# Fitting a minibinder to a charged site on a DUF1476 protein

How does a small protein grip a surface where acidic and basic side chains are interspersed with nonpolar ones? Covering a charged group takes away its water, a cost that a well-placed partner can repay, while covering a nonpolar group calls for a matching shape. This site, on a DUF1476 domain-containing protein from Rhodospirillaceae, poses both problems. All structures here are computed models of the complex, and all outcomes are predictions drawn from them rather than measurements.

Target sequence: MSNVFDDRKKAFEAKYQHDEEQRFRLVSHRNHLFGLWAAEALGLTGADAETYARGVVEVELTARGEDAVIGRVLGDLAARGIDIGEGRLRIKLEKCQGQAEARERAHPREPF

Starting design, a helical minibinder of 82 residues: ELTPEQLLRSAGYIEYIYWESDSPETAAEAIKDFIRSLFDAALADELISFLAGSEDDEEALEDGVKKVVRLIRRKIEELARR

Co-folded model of the target and the binder:
Amino acid sequence: MSNVFDDRKKAFEAKYQHDEEQRFRLVSHRNHLFGLWAAEALGLTGADAETYARGVVEVELTARGEDAVIGRVLGDLAARGIDIGEGRLRIKLEKCQGQAEARERAHPREPF
Amino acid sequence: ELTPEQLLRSAGYIEYIYWESDSPETAAEAIKDFIRSLFDAALADELISFLAGSEDDEEALEDGVKKVVRLIRRKIEELARR
Repeated sequence: MSNVFDDRKKAFEAKYQHDEEQRFRLVSHRNHLFGLWAAEALGLTGADAETYARGVVEVELTARGEDAVIGRVLGDLAARGIDIGEGRLRIKLEKCQGQAEARERAHPREPF
Repeated sequence: ELTPEQLLRSAGYIEYIYWESDSPETAAEAIKDFIRSLFDAALADELISFLAGSEDDEEALEDGVKKVVRLIRRKIEELARR
């Protein structure tokens, strides 16, 4: 095998991993902001709010997509009798996405 | 067990914790807790060993997190080779 083809394949794989790590760091930030907002709505503060928000981020580590995150928060709110529906949750998640993107744009960080 | 995609996501989340924590102590605690929750005991112990002494030393924390991420990437490569 030539060094050129091997080098090109390694560069492509490294870029894919870099882009995916960076993308999921952004997703983690979005979900953490969303989880903190949800924790406040649930009446959680301090360390309890941080623990809840971390749990929200971890939902998407093992399940795909925003629907899992929305479903977790929707269920938790419903269990406490808090009337915030799926549509409002999606609007808030979109706002959290914008906040995370703005922060990343202002303070870009490279994956290790 | 964990897929290459889940491993890649875990690396991204660990970096997020590192960058967003208020202190080395907070970061190290959160990263160790996450590692214990996600990985089997043998791998978790190995990853956590890289964070020894990092709770009060930012440079040690950064070096430890780099080692954690590198080991996770090696696991991804192993799974890709079958």

At the start, the binder's helix 1 supplies most of the interface, running from target Q17 past F24 and L61 to H32 and R103. Helix 2 meets target R54, E58 and L61, and helix 4 meets target E21 and the loop residue F112. Each trial edits the best design so far, called the incumbent, and is compared with it.

## Arginines facing the target's glutamates and backbone

Trial 1 makes S37R in helix 2 and outperforms the starting design in silico. The serine only grazes target E58, whereas the longer arginine forms a salt bridge with it. That pairing probably outweighs the nearby positive charge of target R54, along with the loss of binder E20's bridge to target R109 and binder E62's contact with target F112. S37R is carried forward.

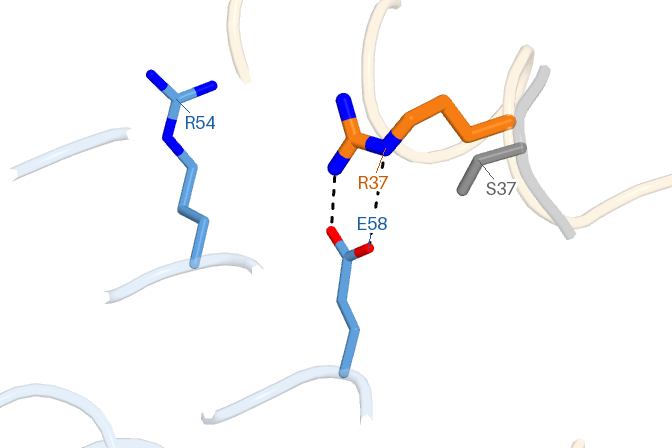
S37R beside target R54 and E58, with the old side chain in gray, the new one in orange and target residues in blue. Here and below, any dashes link polar atoms that lie close in one sampled model; the description keeps to bonds found in a majority of the models.

Trial 2, R73S in helix 4, is predicted to destabilize the complex. The arginine forms a salt bridge with target E21 and hydrogen-bonds to target H18 and the F112 backbone, tying a helix and a loop to the binder. Serine offers only a hydrogen bond to target Q17, apparently a poor exchange, and R73 stays.

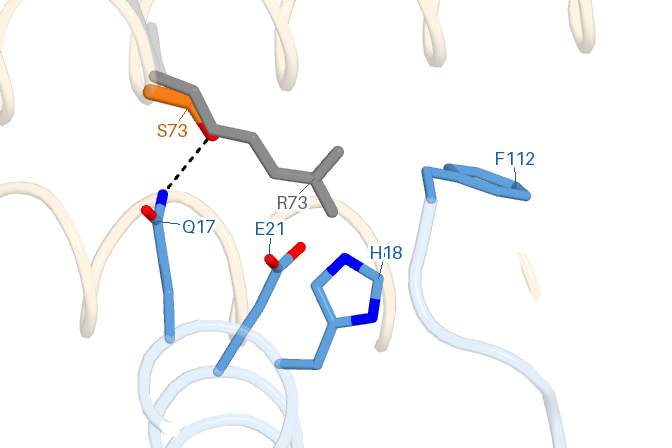
R73S with target Q17, H18, E21 and F112.

Trial 3 combines S10T in helix 1 with R73A and comes out behind in the prediction. Threonine, like serine, hardly reaches target L61. Alanine gives up the arginine's polar network and merely brushes target Q17. The edits are not separated here, but trial 2 makes the missing arginine the likelier cause. Neither is kept.

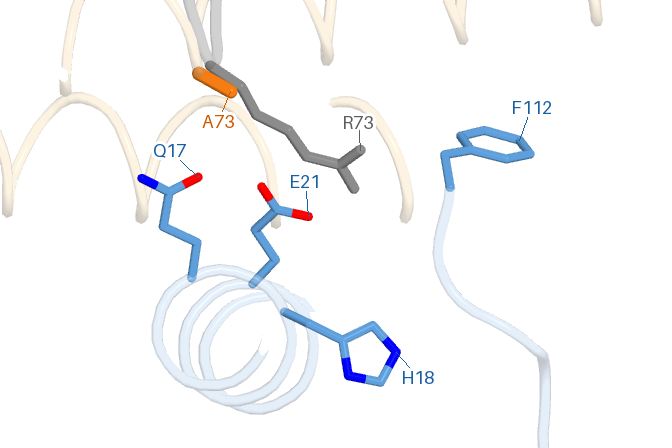
R73A with target Q17, H18, E21 and F112.

In trial 4, R9V in helix 1 is expected to reduce affinity. Arginine does two jobs: its hydrocarbon stem lies against target F24 and L61, and its tip hydrogen-bonds to the backbone of target E60 and A63. Valine preserves the nonpolar contacts and removes a like charge near target R64, but its side chain cannot donate hydrogen bonds. That loss seems to dominate, even though binder Q6 picks up a bond to the target's L61 backbone. R9 remains.

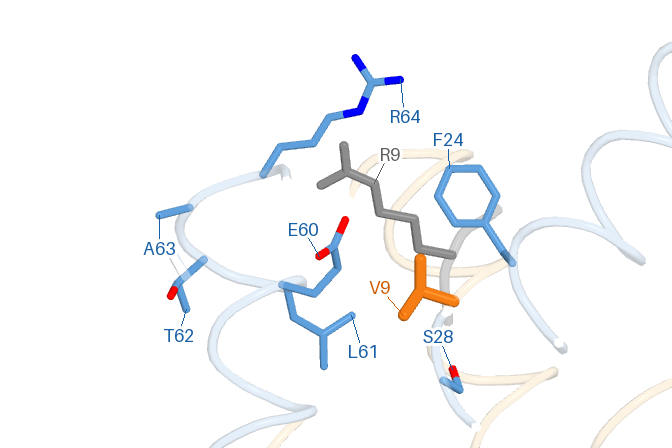
R9V among target F24, E60, L61, A63 and R64.

Trial 5 pairs R37D with V69Y in helix 4 and underperforms in silico by a wide margin. Aspartate replaces the salt bridge to target E58 with a meeting of two negative charges. Tyrosine presses against target E21 and F112, which valine only skims, and hydrogen-bonds to E21. Repulsion, crowding or both could be responsible, and both edits are dropped.

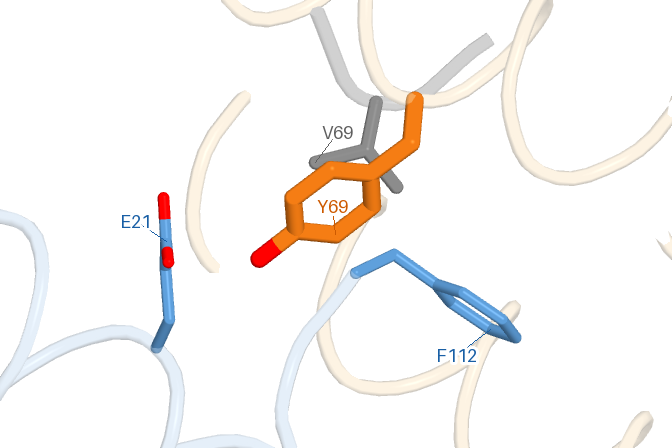
V69Y with target E21 and F112.

## Helix 1 along the target's helical face

Trial 6 makes Q6E, E15M and W19E, all in helix 1, and comes out ahead in the prediction. Binder E6 settles against target T62, which the glutamine scarcely reaches. At position 15, methionine removes a negative charge beside target E21 and lays a flexible, nonpolar chain against target E21, R25 and F112. At position 19, tryptophan's contacts with target R25, R109 and F112 give way to a glutamate that bridges to R25 and still touches R109. Better charge matching is a plausible explanation, though no single edit can take the credit. All three enter the incumbent.

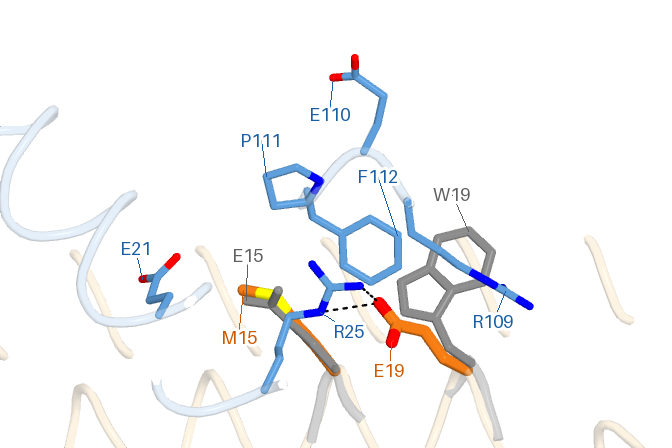
E15M and W19E with target E21, R25, R109 and F112.

Trial 7, Y16F in helix 1, comes out level in the prediction. Either ring rests on target S28, H29 and H32, but phenylalanine lacks the hydroxyl that bonds to H32. Elsewhere, binder Y13 gains a hydrogen bond to target E58. The hydroxyl at position 16 looks dispensable, perhaps because water satisfies the histidine about as well. With no gain, the incumbent keeps its tyrosine.

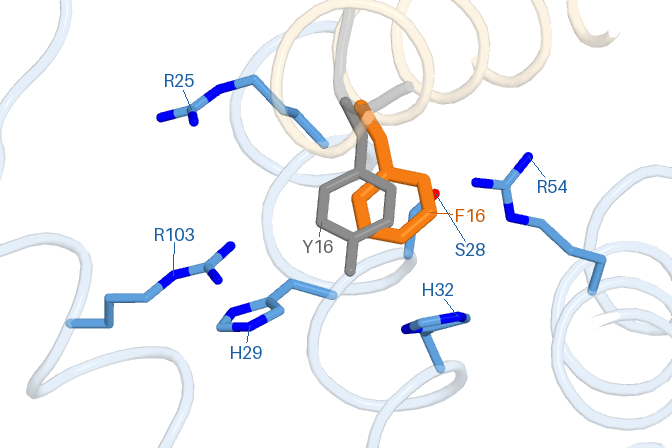
Binder edit Y16F with target S28, H29 and H32.

Trial 8 makes S10A and leaves predicted affinity essentially unchanged. Both small side chains sit at the margin of target L61, so the serine hydroxyl probably contributes little to the interface. The edit is not retained.

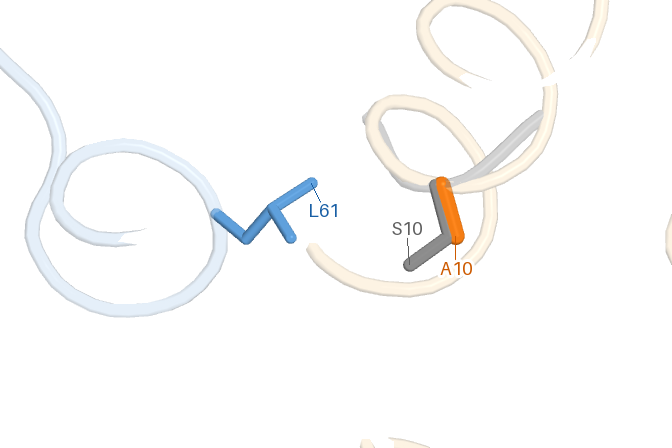
S10A beside target L61.

Trial 9, L8F in helix 1 with E62L in helix 4, is predicted to destabilize the complex severely. Binder L8 lies along target Q17 and E21, while phenylalanine leaves E21 and meets target Y16, Q17 and E20. Binder L62 makes fuller contact with target F112 than the glutamate does. A rigid ring may fit poorly at position 8, but the contacts do not explain so large a drop. Both edits are discarded.

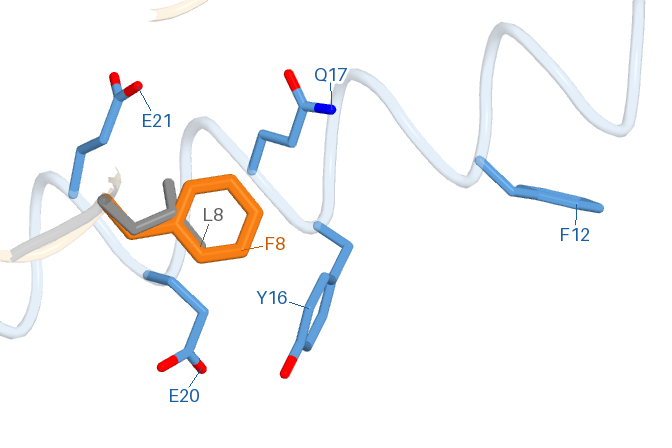
L8F with target Y16, Q17, E20 and E21.

With A11V in helix 1, trial 10 outperforms the incumbent in silico. Both residues touch target E21, and valine's additional methyl groups may fill the space beside it more snugly. Even a glutamate has a hydrocarbon stem that a nonpolar neighbour can cover. Binder Y13 also gains contact with target F24, and binder E19 nestles against target R25. V11 is carried forward.

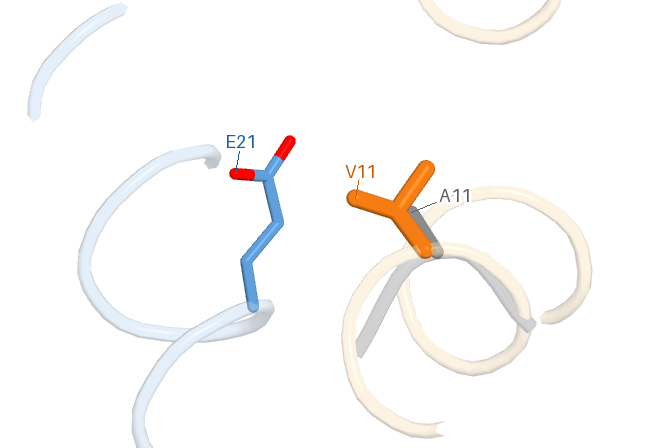
A11V beside target E21.

## Around the target's F112 and H32

Trial 11, K66G in helix 4, performs on a par with the incumbent in silico. Removing the lysine side chain nearly ends this position's contact with target F112, but binder V69 now meets that ring, which may compensate. K66 stays.

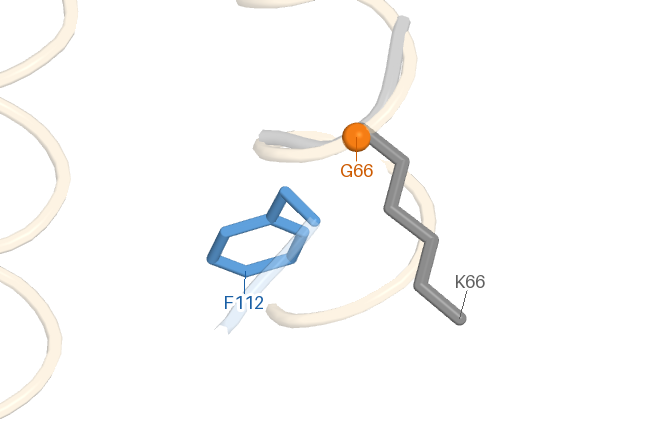
K66G beside target F112.

Trial 12 joins Y16F with V69I and is expected to enhance affinity. Binder F16 again keeps the ring contacts with target S28, H29 and H32 without the hydrogen bond. Isoleucine, one carbon larger than valine, turns a glancing contact with target F112 into a close one. Because Y16F alone is neutral in an earlier incumbent, V69I is the likelier source of the gain. Both edits are adopted.

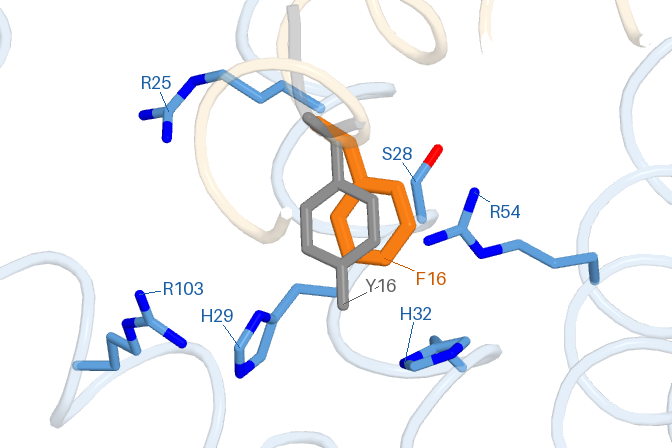
Binder edit Y16F amid target R25, S28, H29 and H32.

In trial 13, E62R is predicted neither to stabilize nor to destabilize the complex. Arginine leans on target F112, which glutamate only brushes, yet the added contact and reversed charge bring no net benefit. Position 62 may be too peripheral for its charge to matter, and the incumbent is unchanged.

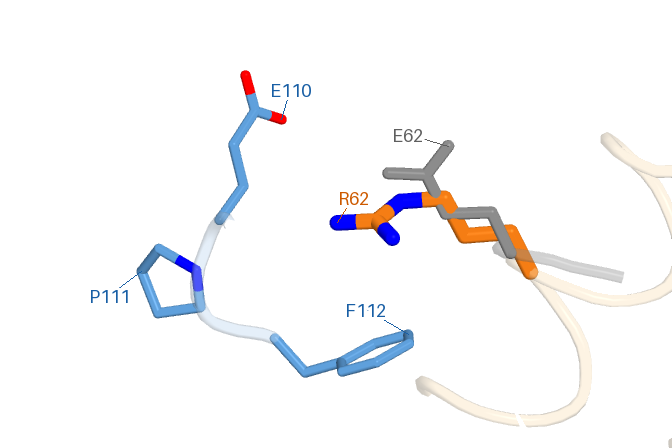
E62R with target E110, P111 and F112.

## The flanks near the target's Q17 and E58

Trial 14 brings together L8Y, R37F and I76L, and comes out behind in the prediction. Binder L8 spans target Q17, E20 and E21, whereas tyrosine engages only E20, adding a hydrogen bond to it. Binder F37 forfeits the salt bridge to target E58 and finds no lasting partner, and binder F34 loses E58 too. In helix 4, binder L76 stays at the fringe, near target Q17 and E21. The lost bridge and the ring at position 8 are both reasonable suspects. None of the edits is kept.

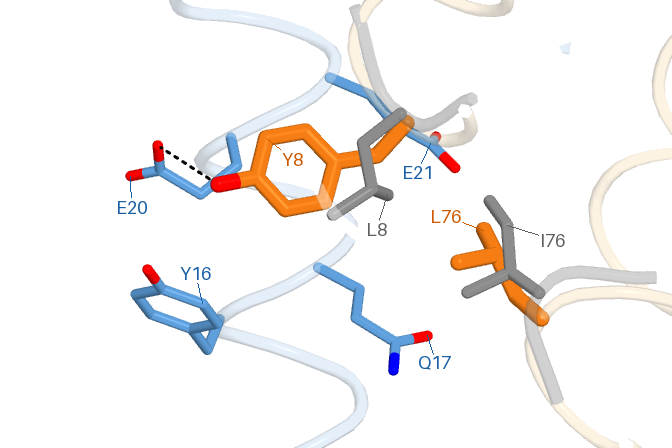
L8Y and I76L with target Y16, Q17, E20 and E21.

Trial 15, E5S with F16I in helix 1, is expected to reduce affinity sharply. Binder E5 has no consistent partner in this incumbent, and serine only skims target F24 and R64. Isoleucine at position 16 keeps target S28 and H29 but trades H32 for R25. Since tyrosine and phenylalanine both reach H32, a flat ring spanning that patch may be important, although E5S could share the blame. The incumbent stands.

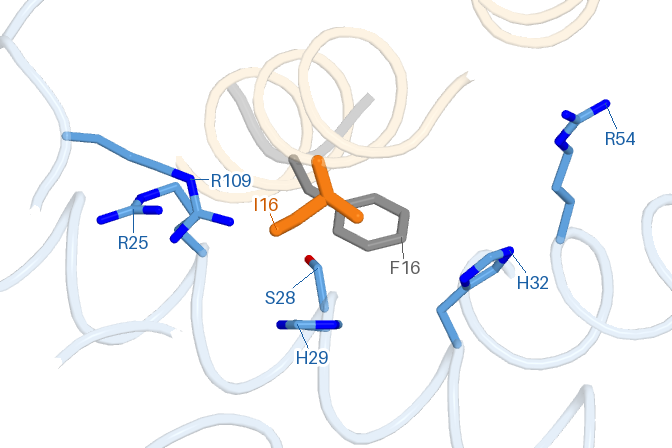
F16I with target R25, S28, H29 and H32.

Trial 16 makes I17R in helix 1 and underperforms in silico. Isoleucine lightly touches target R54, and arginine puts a positive charge beside it. Binder Y13 also loses its contacts with target F24 and E58. Compare trial 1, where an arginine likewise approaches target R54 but gains an acidic partner. Here the repulsion appears to go unrepaid, and I17 stays.

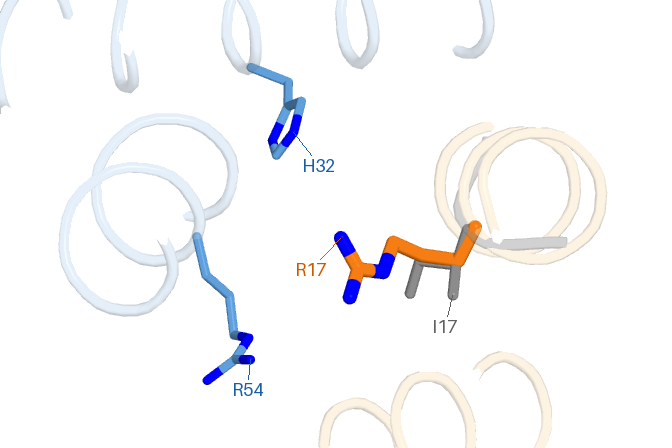
I17R with target H32 and R54.

Trial 17, L8R, roughly ties with the incumbent in the prediction. Arginine keeps target Q17 and E20 and exchanges E21 for target Y16, which binder E5 now also engages. Phenylalanine meets the same partners in trial 9, so the identity of those neighbours cannot by itself explain that outcome. Position 8 may accept a flexible chain more readily than a ring. The edit is not carried forward.

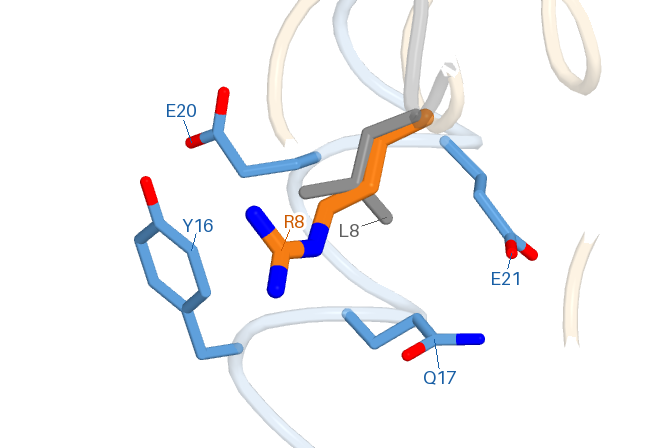
L8R with target Y16, Q17, E20 and E21.

Trial 18 makes L8I, Y13V, A28V and L38N, and is predicted to stabilize the complex. In helix 1, isoleucine retains leucine's contacts with target Q17, E20 and E21. Binder V13 keeps target F24 and V57 but relinquishes the tyrosine's hold on E58 and L61. In helix 2, binder N38 takes up those very partners, hydrogen-bonding to E58 and touching L61, where leucine has no persistent contact. Position 28 stays off the interface, and binder I76 closes on target Q17. The smaller residues at 13 and 38 may be dividing the tyrosine's work, but no edit is isolated. All four are adopted.

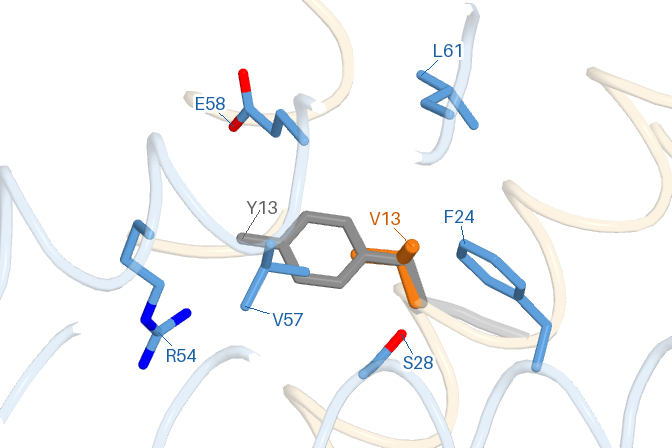
Y13V with target F24, V57, E58 and L61.

Trial 19, R9K, is expected to leave affinity about the same. Lysine preserves the contacts with target F24 and L61 and the hydrogen bond to the E60 backbone, though not the one to the L61 backbone. Set beside the valine of trial 4, this suggests that the position needs a long stem ending in a hydrogen-bond donor. R9 is retained.

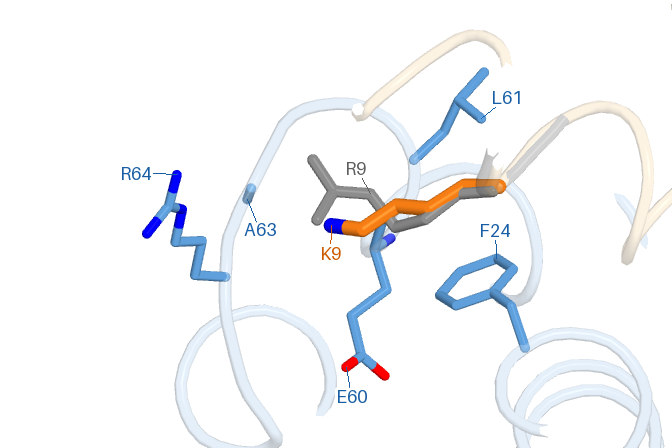
R9K with target F24, E60, L61, A63 and R64.

## The interface as a whole

The best design is the one from trial 18, which comes out far ahead of the start in the prediction. It carries Q6E, L8I, A11V, Y13V, E15M, Y16F, W19E, A28V, S37R, L38N and V69I.

Final design: ELTPEELIRSVGVIMFIYEESDSPETAVEAIKDFIRRNFDAALADELISFLAGSEDDEEALEDGVKKVIRLIRRKIEELARR

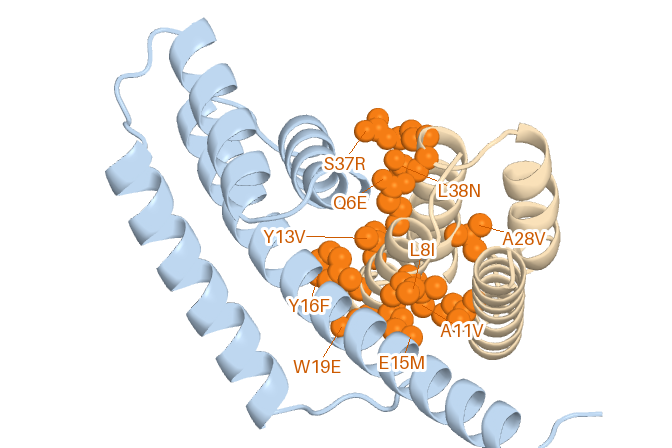
The final complex, with the target in pale blue, the binder in pale orange and side chains that differ from the start as orange spheres.

The predictions favor long, basic side chains at three binder positions: arginine at 37 for target E58, arginine at 73 for target E21 and the F112 backbone, and arginine or lysine at 9 to cross target F24 and L61 and reach the E60 backbone. Where the target turns basic, at R25 and R103, the favored design answers with glutamates at binder positions 19 and 20.

Between these charges, the predictions favor modest nonpolar side chains: valine at binder position 11 against target E21, and methionine at 15 and isoleucine at 69 around target F112. Binder position 16 appears to want an aromatic ring over target S28, H29 and H32, and position 8 a nonaromatic chain along target Q17 and E20. The support for binder I8, V13, M15, E19, N38 and I69 comes only from combined edits, so their individual roles are less certain.

The changes to avoid, by these predictions, are short side chains at binder positions 9 and 73 and an unpaired positive charge at 17, beside target R54. More tentatively, they argue against an acid or a ring at 37, bulky rings at 8 or 69, and removing the ring at 16.